The target was a type II toxin-antitoxin system RelE/ParE family toxin from Enterobacterales.

Target (residues cited without a prefix): MACYKLTEDAREDLREIKGFSLKQFGGLVARDYLAGMRVTLQHLAEMPHMGTDEAEDLLPGVWSFPYMSHAIYYRVVTEGITVIGIIHQSRLPRRLLNRER

Starting antibody Fv (heavy chain H: and light chain L:, each numbered sequentially): VH: DVQLQESGPSLVKPSQTLSLTCSVTGDSIRLGFWSWIRKFPGNRLEYMGYVQINGFTYYNPSLKSRISITRDTSKNQYYLDLNSVTTEDTATYYCANMVFDYWGQGTLVTVSA VL: DIVLTQSPATLSVTPGNSVSLSCRASQSVSRRLHWYQQKSHESPRLLIKYASTLESGIPSRFRGRGRGTRFRLSINSVETEDFGMYFCQQSLSGLLTFGGGTKLEIK

The predicted pose of the binder on its target:
């Protein structure tokens, strides 16, 4: 089965999203947002080229996929993906350059 | 326990719009990816596209000018509209989830004058 | 588009014998190739995912192998319920594509 993994930075992004969603919208909305995120990540692991290739505009080997108010950034690996960031659509993805190092 | 069921007309005239409904029971369609696939006479399968959360879609480029896939989460249904059909659109139409472990039974749609 | 070419188009076999079906991809799909069975008047049924992983409930006489552009489905000791159509399908690209199918029929 294809799997997704998160880098430590991506885990932190997800914790921040969870925390913000809980405070702003409450537990039911936060749970649904995260559940939809997990479904989306699993589908990307199974079909990684559903996203947009960001090699020209950001980093070689990085792909992106929109989810609600966020963009998921990931690398394709042998049987899945590695998520390197989950960045709010209002922010510049240049933060990912520091993570790759 | 997840079940998908196609419904709609079995006969459509050329130049009309083919409209199908997929009714889903046993799970909510709200968070997943939901697809349409068709099988032509002669057993060729063609992936048509999907709809996902917020109504985001992907369409097979060969159908992009004619296809629309939509959903209604309150009815737990999603829909196929294929415009300007010809006899070459005669096929069995299936609804399925994205990983294709749940399929509807299929509905044959014949396009004929 | 990633084109999947299945061969042979038809394969006749006596029950009890073993067979092998081929699927070739026009470009590498890594291991993102899946096999389906479709019997008359039924929906496709997933047999094998990711080239070699047997789906739950599928008999162990089915075996998949391959990577890249060349894939095979083997059925050891074909049983009467195995006759029907077999399709490969790739999930590497967002446009999912299917092979043209192999019909497995009784000899």

All structures and binding outcomes described here were computed, not measured.

Variant H:L31V behaved as a weaker binder in the predictions than the starting design, which remained the baseline. In CDR-H1, the leucine had rested against A35 and the helical G36. Valine gave no reliable binding mode, perhaps because it was too short to reach the surface left open by these small residues.

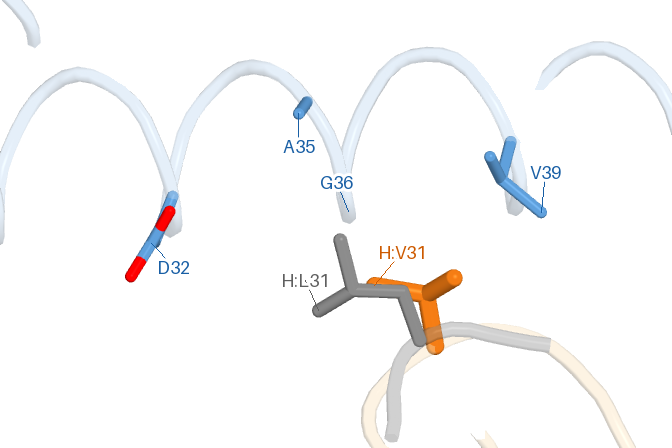
H:L31V near D32, A35, G36 and V39, with the old side chain gray, the new one orange and target residues blue. The close-ups each come from a single predicted structure, whose polar contacts are dashed; only those that persist from model to model count as bonds in the text.

Predicted binding strength for H:L31Q was lower than for the baseline. Glutamine had the length to reach A35 and G36, yet the complex could not be modelled with confidence. Its polar amide was probably a poor substitute for leucine's hydrocarbon tip.

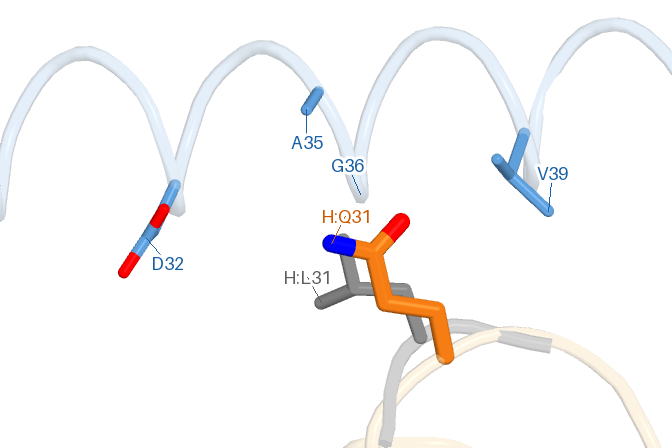
H:L31Q with target residues D32, A35, G36 and V39.

Checked in silico, L:L96Y looked like a downgrade. This CDR-L3 leucine had made a nonpolar contact with M47 in a target loop. No dependable pose emerged with tyrosine, whose larger, rigid ring may not have fitted the same space.

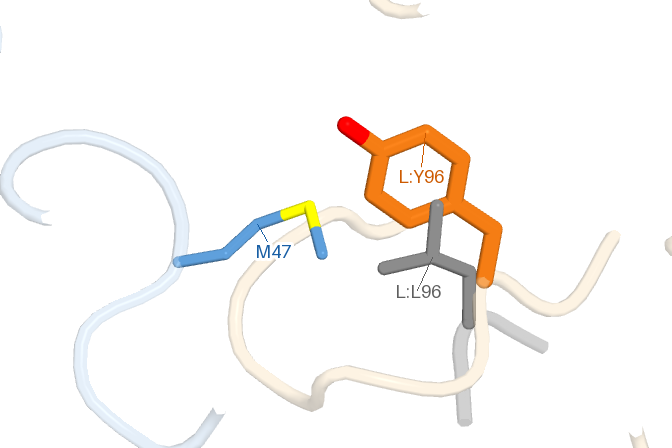
L:L96Y beside target M47.

Put simply, H:F33V was predicted to make the antibody stick less tightly. The CDR-H1 phenylalanine had spanned helical T40, H43 and M50 and the strand residue F65. Valine left the binding mode uncertain, plausibly because so small a side chain could not bridge them.

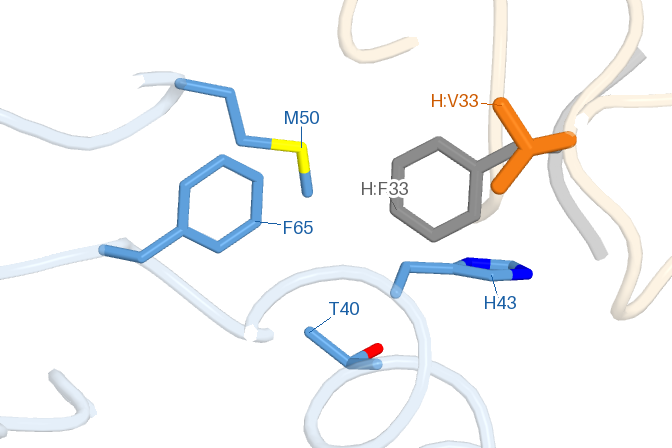
H:F33V among target residues T40, H43, M50 and F65.

The computed effect of H:Q52Y + L:L92N was improved target engagement, and the pair entered the baseline. In CDR-H2, tyrosine kept glutamine's contact with F65 while adding packing and a hydrogen bond to T40, a residue suited to both its ring and its hydroxyl. In CDR-L3, asparagine retained the backbone hydrogen bond to H49 but gave up leucine's packing there. Elsewhere, H:L31 lost A35, H:M98 lost H43, and L:R32 lost its bond to the A45 backbone. The tyrosine's new contacts offered a plausible explanation, but neither change was made alone.

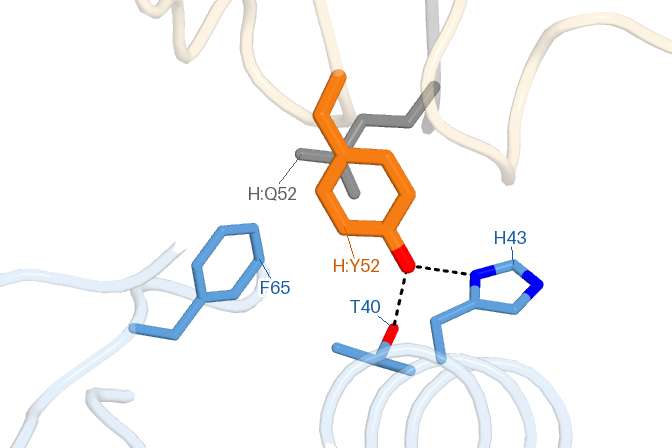
H:Q52Y with target residues T40, H43 and F65.

Variant H:L31E behaved as a severely compromised binder when modelled. Leucine had been lying against G36 and V39 in this baseline, and glutamate yielded no trustworthy pose. Burying a charge against that nonpolar stretch of helix was probably costly.

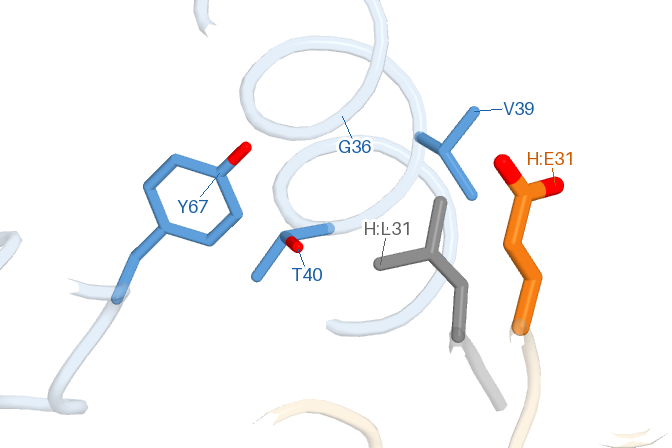
H:L31E near target residues G36, V39, T40 and Y67.

Predicted binding strength for H:G55E was higher than for the baseline, so the change was carried forward. Neither residue at this CDR-H2 position touched the target consistently, but H:L31 regained A35 and H:M98 regained H43. The benefit may have been indirect, perhaps from restraining the loop by replacing a flexible glycine.

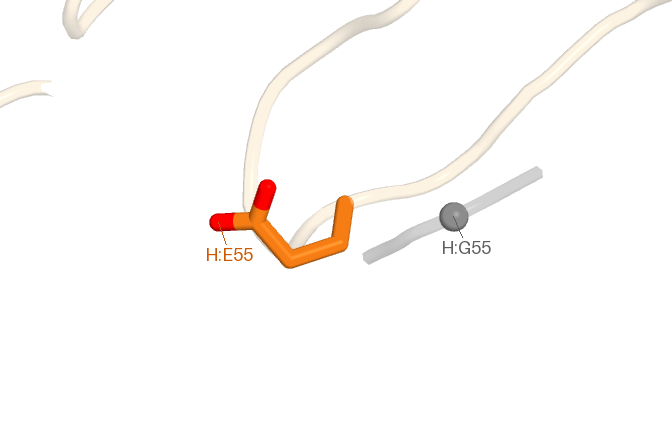
H:G55E, with no target residue close enough to draw.

On computational assessment, H:F56N looked like a step down. The CDR-H2 ring had covered F65 and P66 on the target strand, whereas asparagine made no lasting contact. H:M98 picked up M50, which apparently did not make up for the lost ring-to-ring packing.

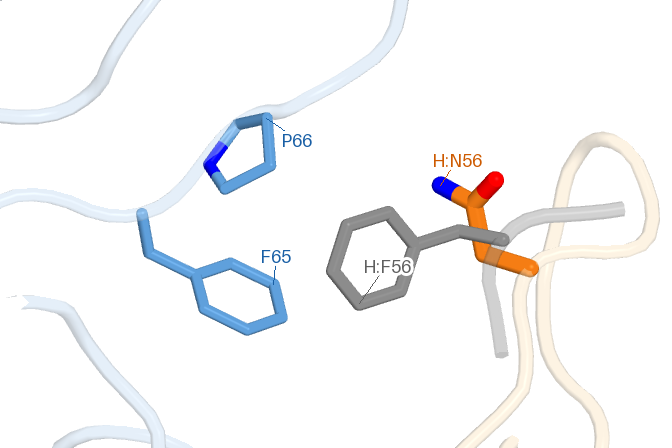
H:F56N beside target F65 and P66.

In short, L:N92T was predicted to loosen binding greatly. Asparagine had bonded to H49 through its own backbone, and threonine left the complex without a reliable arrangement. Contacts alone did not explain this, although branching close to the main chain, absent from both asparagine and the earlier leucine, may have disturbed CDR-L3.

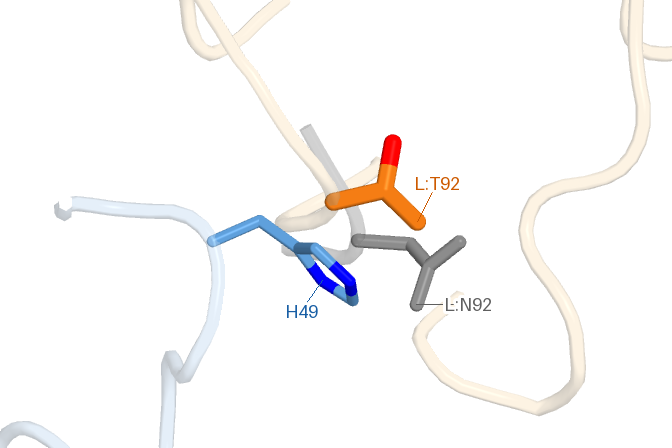
L:N92T beside target H49.

With L:Y50F, modelled target engagement was comparable to the baseline, which kept its tyrosine. Phenylalanine preserved this CDR-L2 position's packing against A2 and E46 but lost the hydrogen bond to the E46 backbone. The hydroxyl therefore seemed to add little.

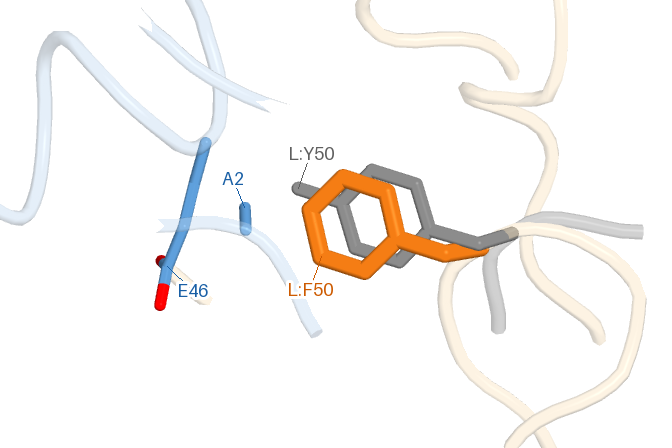
L:Y50F with target residues A2 and E46.

Variant H:I53T behaved as a much poorer binder in the calculations. The CDR-H2 isoleucine had nestled among G36, Y67 and M68, while the smaller, more polar threonine only grazed M68. H:L31 also lost A35, and H:Y52 lost a hydrogen bond to the P66 backbone. In return, H:Y50 and H:N54 bonded to the backbones of M50 and M68, respectively, and H:V99 met E46. These gains apparently could not replace the hydrophobic fit between helix and strand.

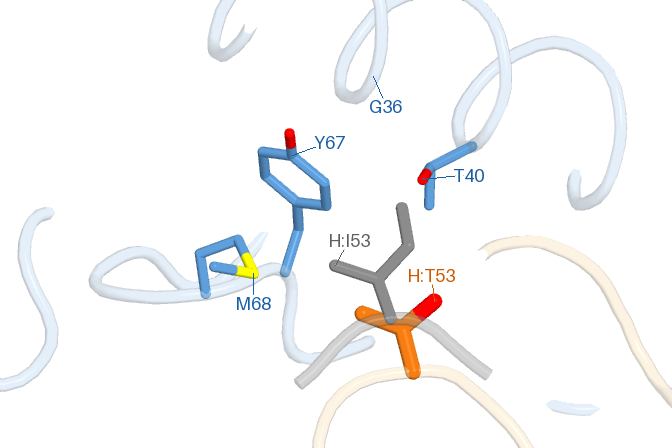
H:I53T among target residues G36, T40, Y67 and M68.

Computed binding strength for H:L31I + H:F56I was far below the baseline's. In CDR-H1, packing moved from A35 and G36 to G36 and V39, and in CDR-H2, H:I56 kept P66 but lost F65. Both positions stayed hydrophobic, suggesting that shape mattered too, though the loss could not be assigned to either change.

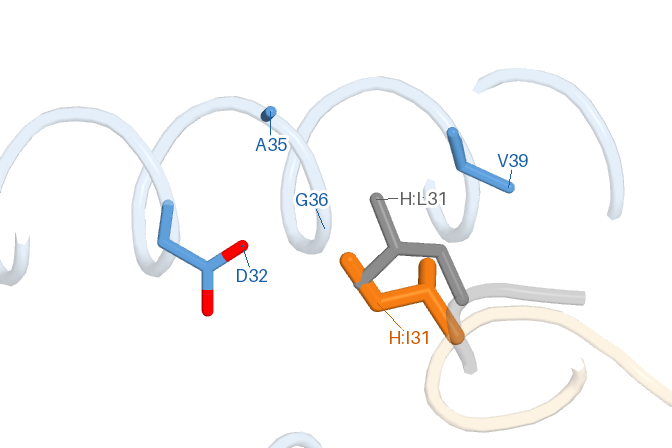
H:L31I near target residues D32, A35, G36 and V39.

Checked in silico, H:Y52Q + L:N92R looked like a major downgrade. The tyrosine had packed against T40 and F65 and bonded to T40 and the P66 backbone, while the L:N92 backbone had bonded to H49. The variant had no convincing pose. Restoring glutamine removed an aromatic surface, and arginine brought bulk and charge near H49, so either or both could have been responsible.

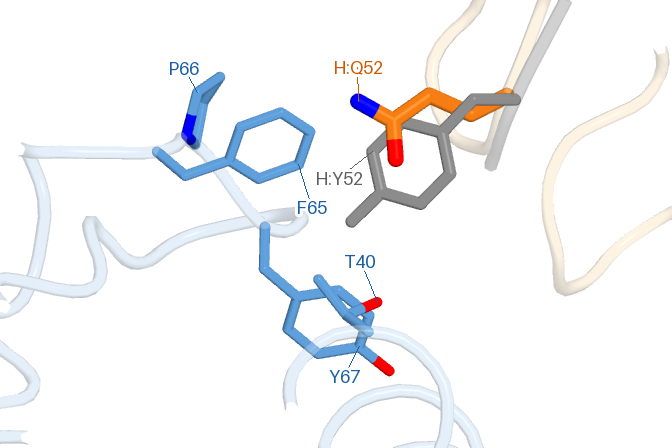
H:Y52Q with target residues T40, F65, P66 and Y67.

Put simply, H:Y52M was predicted to make the antibody hold on far less tightly. Methionine offered neither the ring nor the hydroxyl that tyrosine had presented to T40, F65 and P66, and the binding mode became uncertain. A flexible hydrophobic side chain seemed insufficient here.

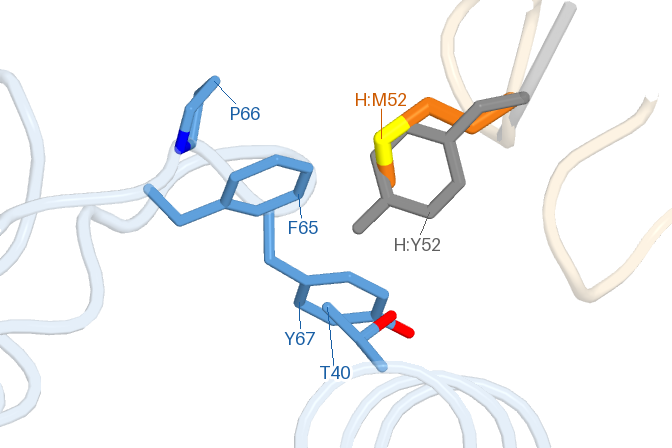
H:Y52M with target residues T40, F65, P66 and Y67.

The predicted effect of H:F100R on target engagement was a large improvement, and this variant became the baseline. Neither side chain at this CDR-H3 position made a persistent target contact, but the antibody shifted on the toxin. H:F33 gained packing with M47, H:Y50 bonded to the M50 backbone, and H:Y52 exchanged its bond to the P66 backbone for one to H43. The salt bridge from H:R30 to D32 disappeared, as did the contact of H:L31 with A35. The gain may have come from this repositioning, although the contacts did not show why arginine caused it.

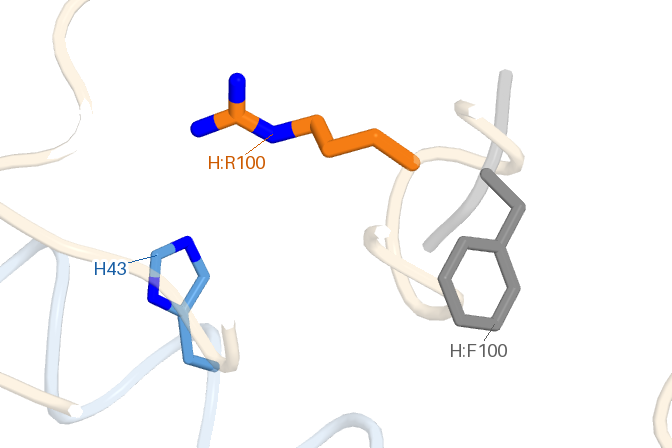
H:F100R near target H43.

Variant H:D101G behaved much like the baseline in the predictions and was not kept. Neither aspartate nor glycine engaged the target steadily from this CDR-H3 position. Elsewhere, H:M98 met M47, while E46 gained a salt bridge from L:K49 and packing from L:Y50, all without a clear net benefit.

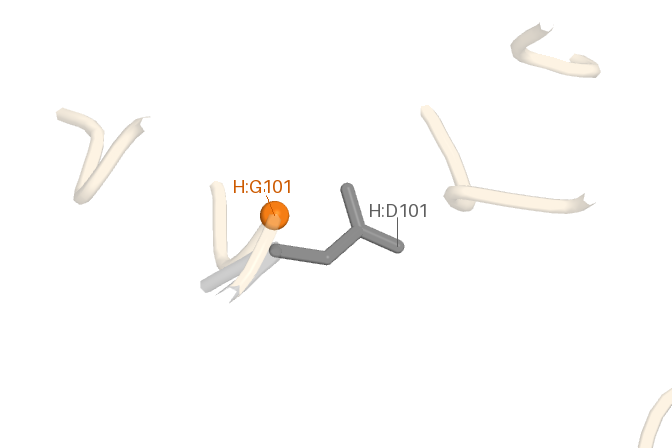
H:D101G, with no target residue near enough to show.

The best design carried H:Q52Y + H:G55E + H:F100R + L:L92N. It had a confidently modelled interface and was predicted to bind far better than the starting antibody.

Final sequence: VH: DVQLQESGPSLVKPSQTLSLTCSVTGDSIRLGFWSWIRKFPGNRLEYMGYVYINEFTYYNPSLKSRISITRDTSKNQYYLDLNSVTTEDTATYYCANMVRDYWGQGTLVTVSA VL: DIVLTQSPATLSVTPGNSVSLSCRASQSVSRRLHWYQQKSHESPRLLIKYASTLESGIPSRFRGRGRGTRFRLSINSVETEDFGMYFCQQSNSGLLTFGGGTKLEIK

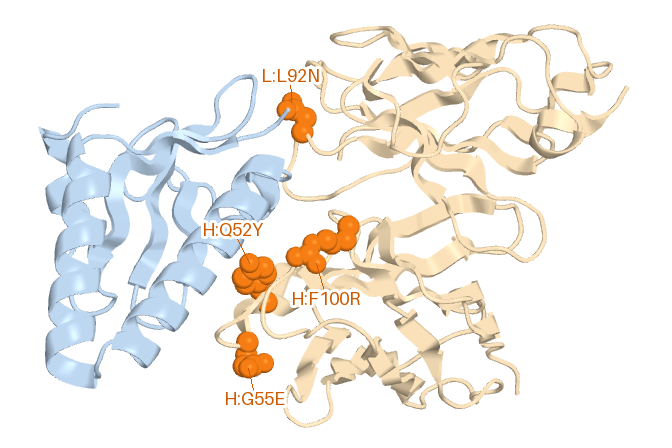
The whole final complex, with the target pale blue, the binder pale orange and side chains that differ from the start as orange spheres.

Overall, the predictions favored hydrophobic and aromatic coverage of the toxin's helical face and neighboring strand. They preferred leucine at H:31 against G36 and V39, phenylalanine at H:33 among H43, M47, M50 and F65, and tyrosine at H:52 to cover F65 and bond to T40 and H43. Isoleucine at H:53 suited Y67 and M68, phenylalanine at H:56 suited F65 and P66, and leucine at L:96 suited M47 and M50. Hydrogen bonds to the target backbone from H:Y50, H:N54, L:R32 and L:Y50 accompanied this packing, though the last appeared dispensable when tested. Glutamate at H:55 and arginine at H:100 were favored despite making no steady contact.

The predictions argued against shrinking the main packing residues, making them polar or charged, enlarging L:96 to tyrosine, or placing threonine at L:92. Even hydrophobic replacements at the main packing positions fared poorly, so the favored designs kept those side-chain shapes and varied the neighboring loop positions.